Mutating a minibinder against fatty acid binding protein 9

The target is fatty acid binding protein 9, from Amniota, possibly a single domain of it.

Target sequence: LPGLAIMIEPFLGTWKLVSSENFEEYMKQLGMSTAARNLAGLAKPRISISVNGDEVNIKTESSFKNTEISFKLGEEFDETTADNRKVKEYAMNKTVSTRIYEKV

Starting binder sequence: MERLRILFILIESDGRQVLIEVLPPFFESEGAEEIAEEEARRYARRNPGGTINYLIIEIEKEN

Predicted structure:
Amino acid sequence: LPGLAIMIEPFLGTWKLVSSENFEEYMKQLGMSTAARNLAGLAKPRISISVNGDEVNIKTESSFKNTEISFKLGEEFDETTADNRKVKEYAMNKTVSTRIYEKV
Amino acid sequence: MERLRILFILIESDGRQVLIEVLPPFFESEGAEEIAEEEARRYARRNPGGTINYLIIEIEKEN
């Protein structure tokens, strides 16, 4: 995509969680147990976003769980169309969690 | 279990950078762009003069 390298620049760095909305309800909707939700709810994740050549790496580290993914700039993920019905389902049925991070 | 992760960068008018992670509860990326645009509009209204961009990331589902 045009300007993709410029678009990724503001994301780069390490970010720490400073606020969280609706995370408990989100975890319930995923089917997480009470014990797992308590542990995850206490975690203060850090997100590290870096790029090497054309490959983006996103690492999330916390006392509860570590995850890491990589993908190439300009590669599309598979979903080919947005469906208005799915947007309605999000609005109607489920709590989206919003988590705010600041640069460390 | 996490399924879909949308990351936003908000650059406020004073240059402050905020990363916003939005977590919808379902493993499907259809409609993800519409959700991201709707959330971006909400943050833009709260931050006139700011800039917002986003990434949509599909996360492995648990079996």
């Amino acid at each position: 995509l045009p300007g993709l390298a410029i678009m990724i620049e503001p994301f780069l760095g390490t970010w720490k969680l400073v606020s969280s909305e609706n995370f408990e309800e989100y975890m319930k909707q995923l089917g997480m147990s009470t014990a797992a939700r308590n542990l995850a709810g206490l975690a203060k994740p850090r997100i590290s976003i870096s790029v090497n050549g054309d490959e983006v790496n996103i690492k999330t580290e916390s006392s509860f769980k570590n995850t890491e993914i990589s993908f190439k700039l300009g590669e599309e993920f598979d979903e080919t169309t947005a469906d208005n019905r799915k947007v309605k389902e999000y609005a109607m049925n489920k709590t989206v969690s919003t988590r705010i991070y600041e640069k460390v | 279990m996490e399924r879909l992760r949308i990351l936003f960068i908000l650059i406020e008018s004073d240059g402050r950078q905020v990363l916003i992670e939005v977590l919808p509860p379902f493993f499907e990326s259809e409609g993800a762009e519409e959700i991201a645009e709707e959330e971006a509009r909400r943050y833009a209204r709260r931050n006139p003069g700011g800039t917002i961009n986003y990434l949509i990331i599909e996360i492995e589902k648990e079996n």

All structures here are models, and every gain, loss or lack of change is computed rather than measured.

We begin with p.Met1Phe/p.Asn53Val, which is predicted to be neutral. The binder's Met1, in a loop, only grazes target Leu30, while its Asn53, in the third strand, rests against target Met7. Neither replacement keeps a steady contact. The pose shifts, and binder Glu58 finds target Ile69 as binder Ile11 leaves target Pro10. These contacts may be minor, or the gains and losses may cancel. We keep the starting design.

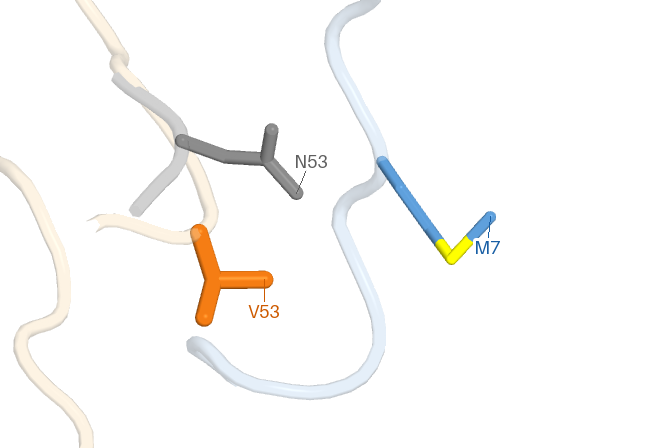
Close-up of p.Asn53Val with target Met7, showing the old side chain in gray, the new one in orange and the target in blue. Here and below, any dashes link polar atoms that lie close in one sampled model; the text counts only contacts that most of the models share.

Next comes p.Tyr43Ile, and predicted affinity increases. Tyr43 sits in the binder's helix, brushing target Thr98 and Ile100, and the isoleucine makes no steady target contact at all. Elsewhere, binder Leu19 now reaches target Ile49, and binder Phe26 loses target Tyr90. Perhaps removing a bulky, marginally engaged ring lets the binder settle differently, but the contacts at position 43 do not explain the gain. This becomes the best design so far.

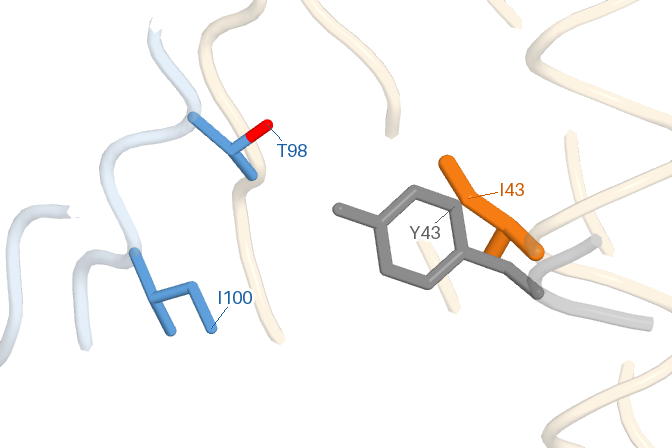
The p.Tyr43Ile mutation beside target Thr98 and Ile100.

On that background, p.Ile9Ala/p.Glu30Lys is computed to be strongly unfavorable. Ile9, in the binder's first strand, lies against target Pro10, Phe11 and Trp15, whereas alanine only just reaches Phe11. In a binder loop, Glu30 forms a salt bridge with target Lys86; reversing its charge removes the bridge and leaves the lysine against target Val87. The pose moves, and binder Leu10 takes over Ile9's partners, while binder Arg3, Arg5 and Leu7 lose contacts. The nonpolar patch seems to need a sizable side chain, although either mutation could drive the loss. We keep neither.

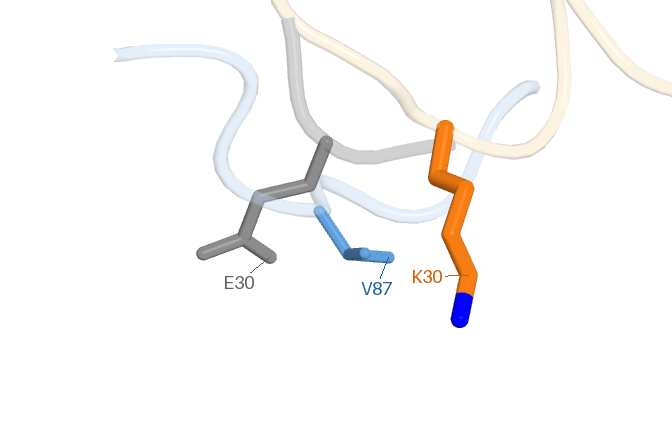
The p.Glu30Lys site with target Val87, the old binder laid onto the new pose.

The variant p.Glu38Arg/p.Ile56Pro is predicted to bind better than the best design so far. Position 38, in the binder's helix, has no steady target contact with either charge. The loop residue Ile56 has none either, but proline there nestles against target Phe71 and Phe77. Nearby, binder Leu55 gains target Ile58 and gives up Met7, and binder Glu58 gains target Ile69. Proline restricts the backbone and stacks well on aromatic rings, making it the likelier contributor, though this pair alone cannot establish that. Both mutations are carried forward.

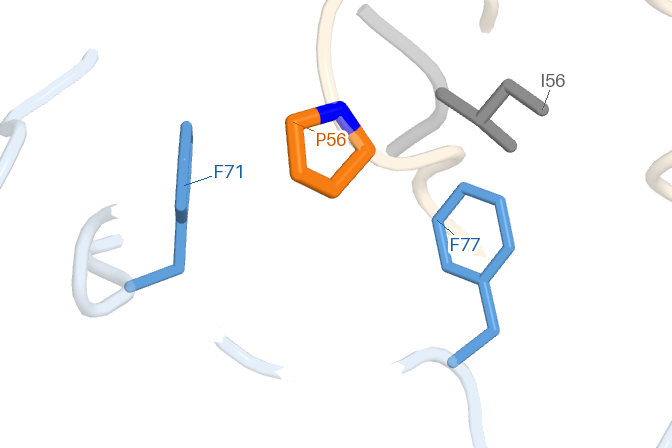
The p.Ile56Pro mutation with target Phe71 and Phe77.

With p.Glu21Gln, predicted affinity decreases. Glu21 belongs to the binder's second strand, which pairs with a target strand through backbone hydrogen bonds. Its side chain forms a salt bridge with target Arg99, hydrogen bonds to target Tyr101 and lies against both. Glutamine is almost the same shape but uncharged, and retains only the backbone bond to Arg99. We can infer that the negative charge holds this side chain in place, and we stay with glutamate.

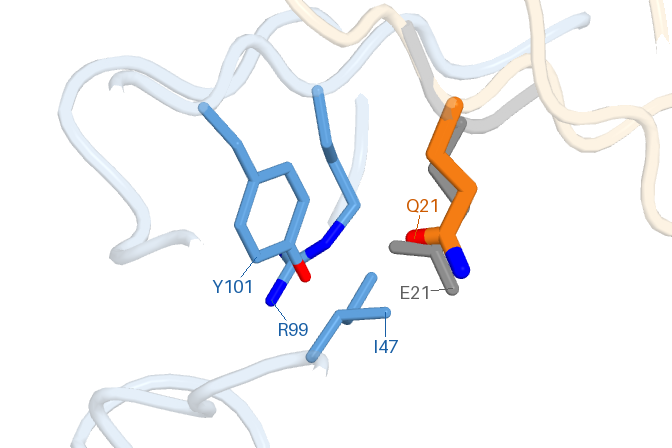
The p.Glu21Gln mutation among target Ile47, Arg99 and Tyr101.

Further along that strand, p.Leu23Ile is predicted to be highly deleterious. The binder's Leu23 fits against target Phe23, Tyr26 and Ser97, with a backbone hydrogen bond to Ser97. Isoleucine preserves that bond and the Tyr26 contact, but the other packing disappears and the pose shifts. The two side chains are isomers, with isoleucine branching closer to the backbone. This suggests that the site asks for a particular shape as well as hydrophobicity. Leucine stays.

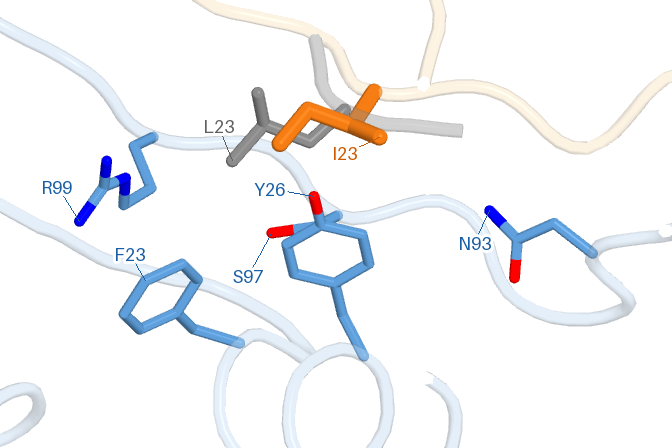
The p.Leu23Ile mutation with target Phe23, Tyr26, Asn93, Ser97 and Arg99.

For p.Leu23Pro/p.Ser29Gly, the prediction is much worse binding than the best design so far. Binder position 29, in a loop, has no steady target contact before or after. Pro23 touches target Tyr26, Ser97 and Arg99 but misses Phe23, and the backbone bond to Ser97 is gone, consistent with proline having no amide hydrogen to donate. The pose changes, and binder Gln17 loses its hydrogen bond to target Lys103. Proline is the natural suspect, though the glycine is not tested separately. Both are dropped.

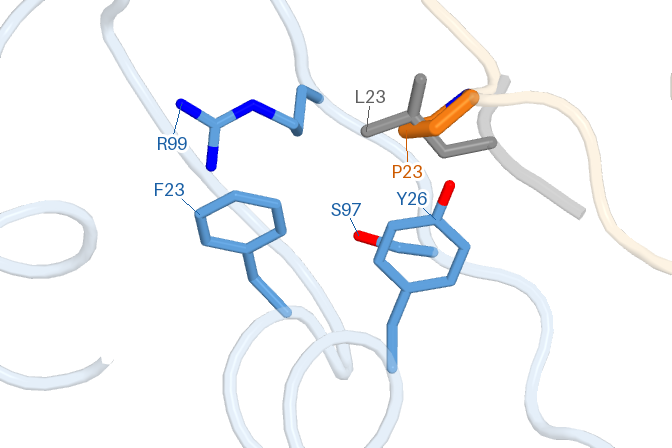
The p.Leu23Pro mutation with target Phe23, Tyr26, Ser97 and Arg99.

The neighboring mutation p.Pro24Arg is computed to be favorable. Pro24, also in the binder's second strand, only skims target Tyr26 and Val96, while arginine packs against Val96. Binder Arg3 gains target Tyr26 and binder Phe27 gains target Lys94, although binder Leu23 and Pro25 stop packing against target Ser97 and Thr95, respectively. No salt bridge appears for the new arginine, so the benefit may come from its long aliphatic stem, or from a backbone freed of proline's constraint. This is now the best design so far.

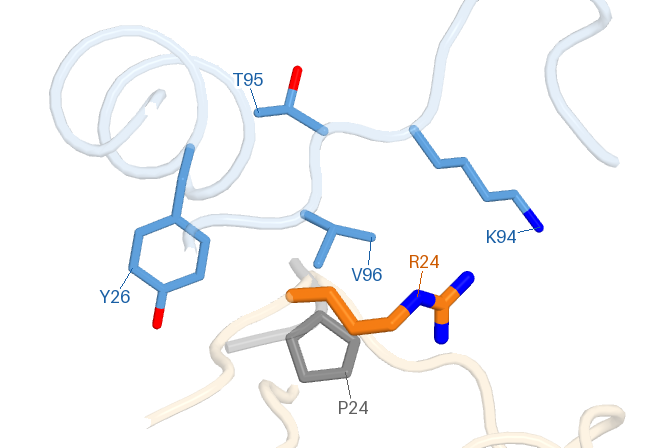
The p.Pro24Arg mutation near target Tyr26, Lys94, Thr95 and Val96.

Predicted affinity hardly changes with p.Leu7Val. Leu7, in the binder's first strand, contacts target Ile58; the shorter valine loses that contact and merely brushes target Phe11. Binder Gln17 and Ile20 also come away from target Pro10 and Ile100. Apparently this part of the interface tolerates a smaller hydrophobic residue, but with nothing gained we retain Leu7.

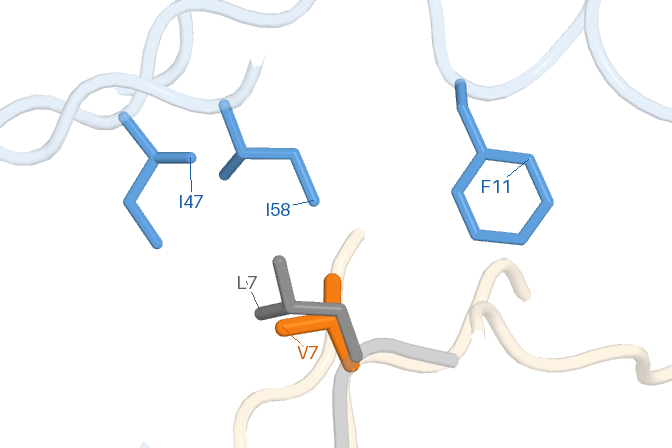
The p.Leu7Val mutation with target Phe11, Ile47 and Ile58.

The mutation p.Glu28Asp is predicted to be neutral. This binder loop position makes no steady target contact with either acid, so shortening the side chain while keeping its charge would be expected to matter little. Binder Leu55 loses target Ile58 at no evident cost. The best design so far stands.

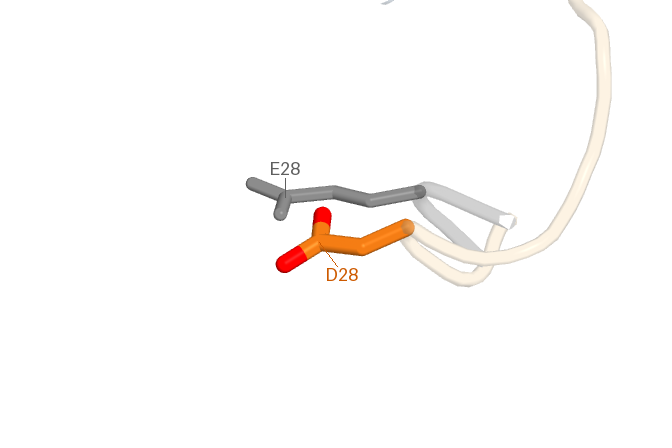
The p.Glu28Asp site, with no target residue close enough to be drawn.

Now take p.Phe8Ile/p.Ile11Asp, which is predicted to bind worse. Both positions are in the binder's first strand. Residue 8 just grazes target Phe11 in either form, but Ile11 rests on target Pro10, and aspartate gives up that contact. Binder Gln17 also loses both its packing on target Pro10 and its hydrogen bond to target Lys103. A charge beside a nonpolar patch is a plausible cause, although losing the ring at position 8 could also disturb the binder's own packing. Neither mutation is kept.

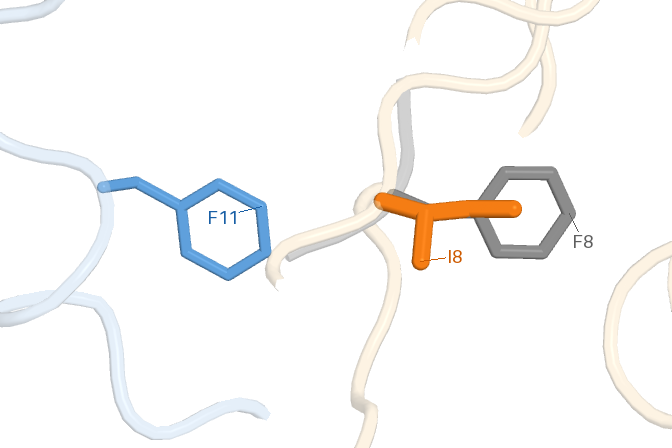
The p.Phe8Ile mutation next to target Phe11.

The combination p.Val22His/p.Glu58Leu is computed to be unfavorable. In the binder's second strand, Val22 lightly touches target Val96, Ser97 and Thr98, and histidine packs more fully against Val96 and Thr98. In its fourth strand, residue 58 contacts target Ile69 as either glutamate or leucine. The pose shifts, however, separating binder Arg3 from target Leu30 and binder Glu60 from target Lys65. Closer local contact need not improve the whole interface, and we cannot say which mutation is responsible. We set both aside.

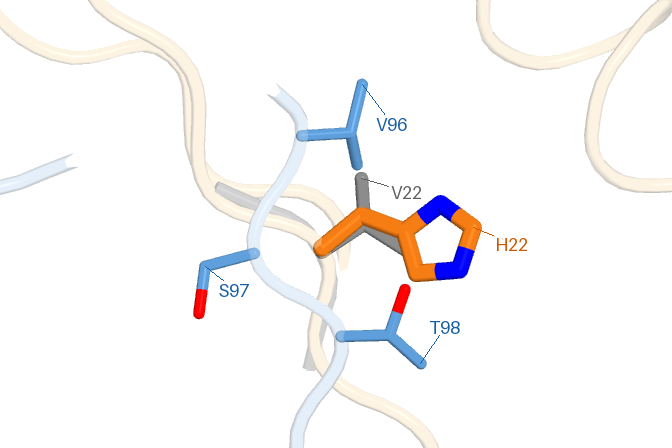
The p.Val22His mutation with target Val96, Ser97 and Thr98.

The reversion p.Pro56Ile is predicted to be deleterious. The binder's proline lies against target Phe71 and Phe77, and isoleucine again makes no steady contact. The surrounding segment rearranges: binder Ile57 picks up target Ile58 and Ile69, while binder Leu55, Glu58 and Glu60 lose contacts. Because Arg38 is still present, this variant isolates the value of Pro56, which probably both engages the aromatic rings and positions its neighbors. We keep the proline.

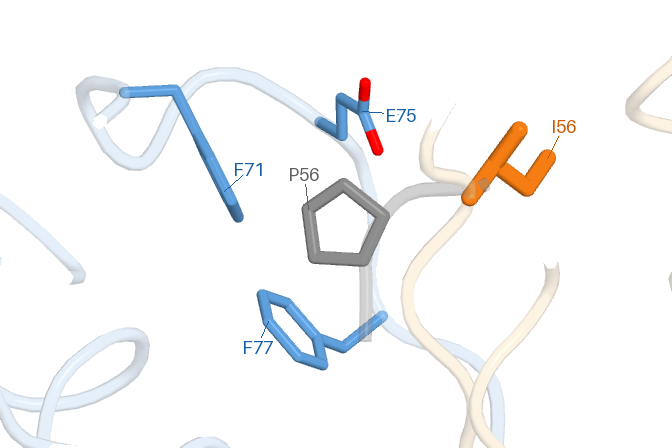
The p.Pro56Ile mutation near target Phe71, Glu75 and Phe77.

With p.Leu23Ser/p.Arg24Pro, predicted affinity decreases sharply. The binder's Ser23 maintains the backbone bond to target Ser97 and the contact with target Tyr26, but no longer reaches target Phe23. Restoring Pro24 reduces the packing on target Val96 to a light touch, and binder Pro25 loses target Tyr26. The reversion undoes an earlier gain, so it probably accounts for some of the drop. Still, isoleucine, proline and serine at position 23 all lose target Phe23, and all accompany large predicted losses, which points to that contact. Leu23 and Arg24 remain.

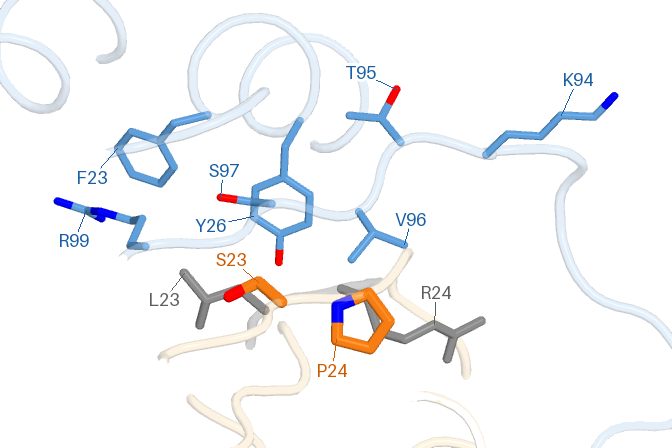
The p.Leu23Ser/p.Arg24Pro pair with target Phe23, Tyr26, Lys94, Thr95, Val96, Ser97 and Arg99.

The variant p.Glu60Ser is predicted to bind about as well as the best design so far. Glu60, in the binder's fourth strand, forms a salt bridge with target Lys65, and serine makes no steady contact. Meanwhile binder Glu62 gains target Leu30. Either that compensates, or the bridge contributes little, as is common for charge pairs exposed to water. The mutation is not adopted.

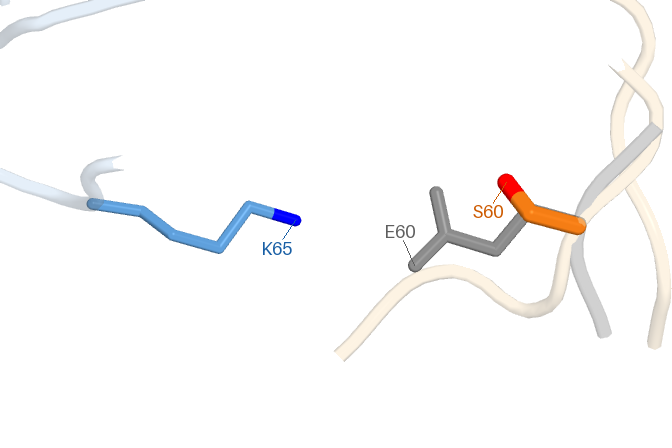
The p.Glu60Ser mutation beside target Lys65.

For p.Val18Ile/p.Glu60Arg, predicted affinity is essentially unchanged. Residue 18, in the binder's second strand, only skims target Trp15, Ile100 and Tyr101, with or without the extra carbon. Binder Arg60 gives up the bridge to target Lys65 and brushes target Ile69. Tolerance of a reversed charge supports the idea that this bridge is dispensable. We carry neither mutation forward.

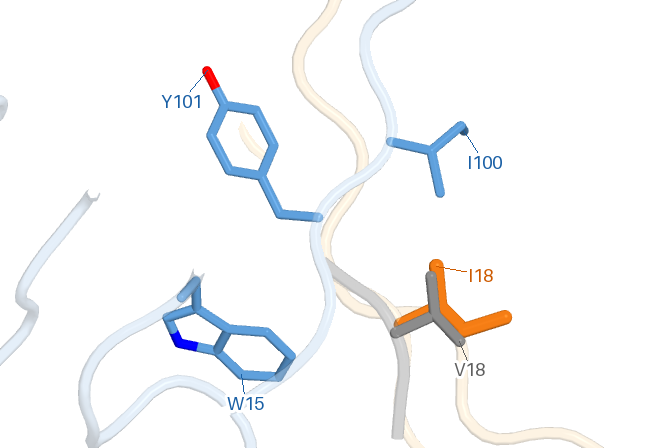
The p.Val18Ile mutation with target Trp15, Ile100 and Tyr101.

The best design overall is therefore p.Pro24Arg/p.Glu38Arg/p.Tyr43Ile/p.Ile56Pro. It is predicted to bind far better than the starting design, and its interface is modelled with confidence.

Final binder sequence: MERLRILFILIESDGRQVLIEVLRPFFESEGAEEIAEREARRIARRNPGGTINYLPIEIEKEN

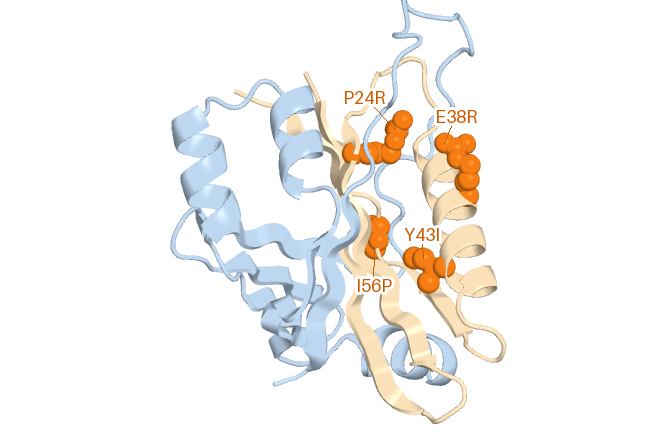
The whole final complex, with the target in pale blue, the binder in pale orange and side chains that differ from the start as orange spheres.

So what does this target want? The predictions favor a binder strand that pairs, through the backbones of residues 19, 21 and 23, with target Tyr101, Arg99 and Ser97. Along it, they favor leucine at 23 to reach target Phe23 and Tyr26, a negative charge at 21 for target Arg99 and Tyr101, and arginine over proline at 24, against target Val96. Binder Leu19, never mutated here, sits among target Phe11, Trp15, Ile47, Ile49 and Tyr101.

Around this strand, the models favor proline at binder position 56 against target Phe71 and Phe77, and isoleucine over tyrosine at 43. Hydrophobic side chains at binder positions 9 and 11 appear to suit the patch around target Pro10, though that evidence comes from paired mutations. Binder positions 7, 18, 28 and 60 tolerate the substitutions tried, and the contribution of Arg38 is unresolved. The predictions argue against neutralizing Glu21, removing Pro56 and, most strongly, replacing Leu23, even with a residue as similar as isoleucine.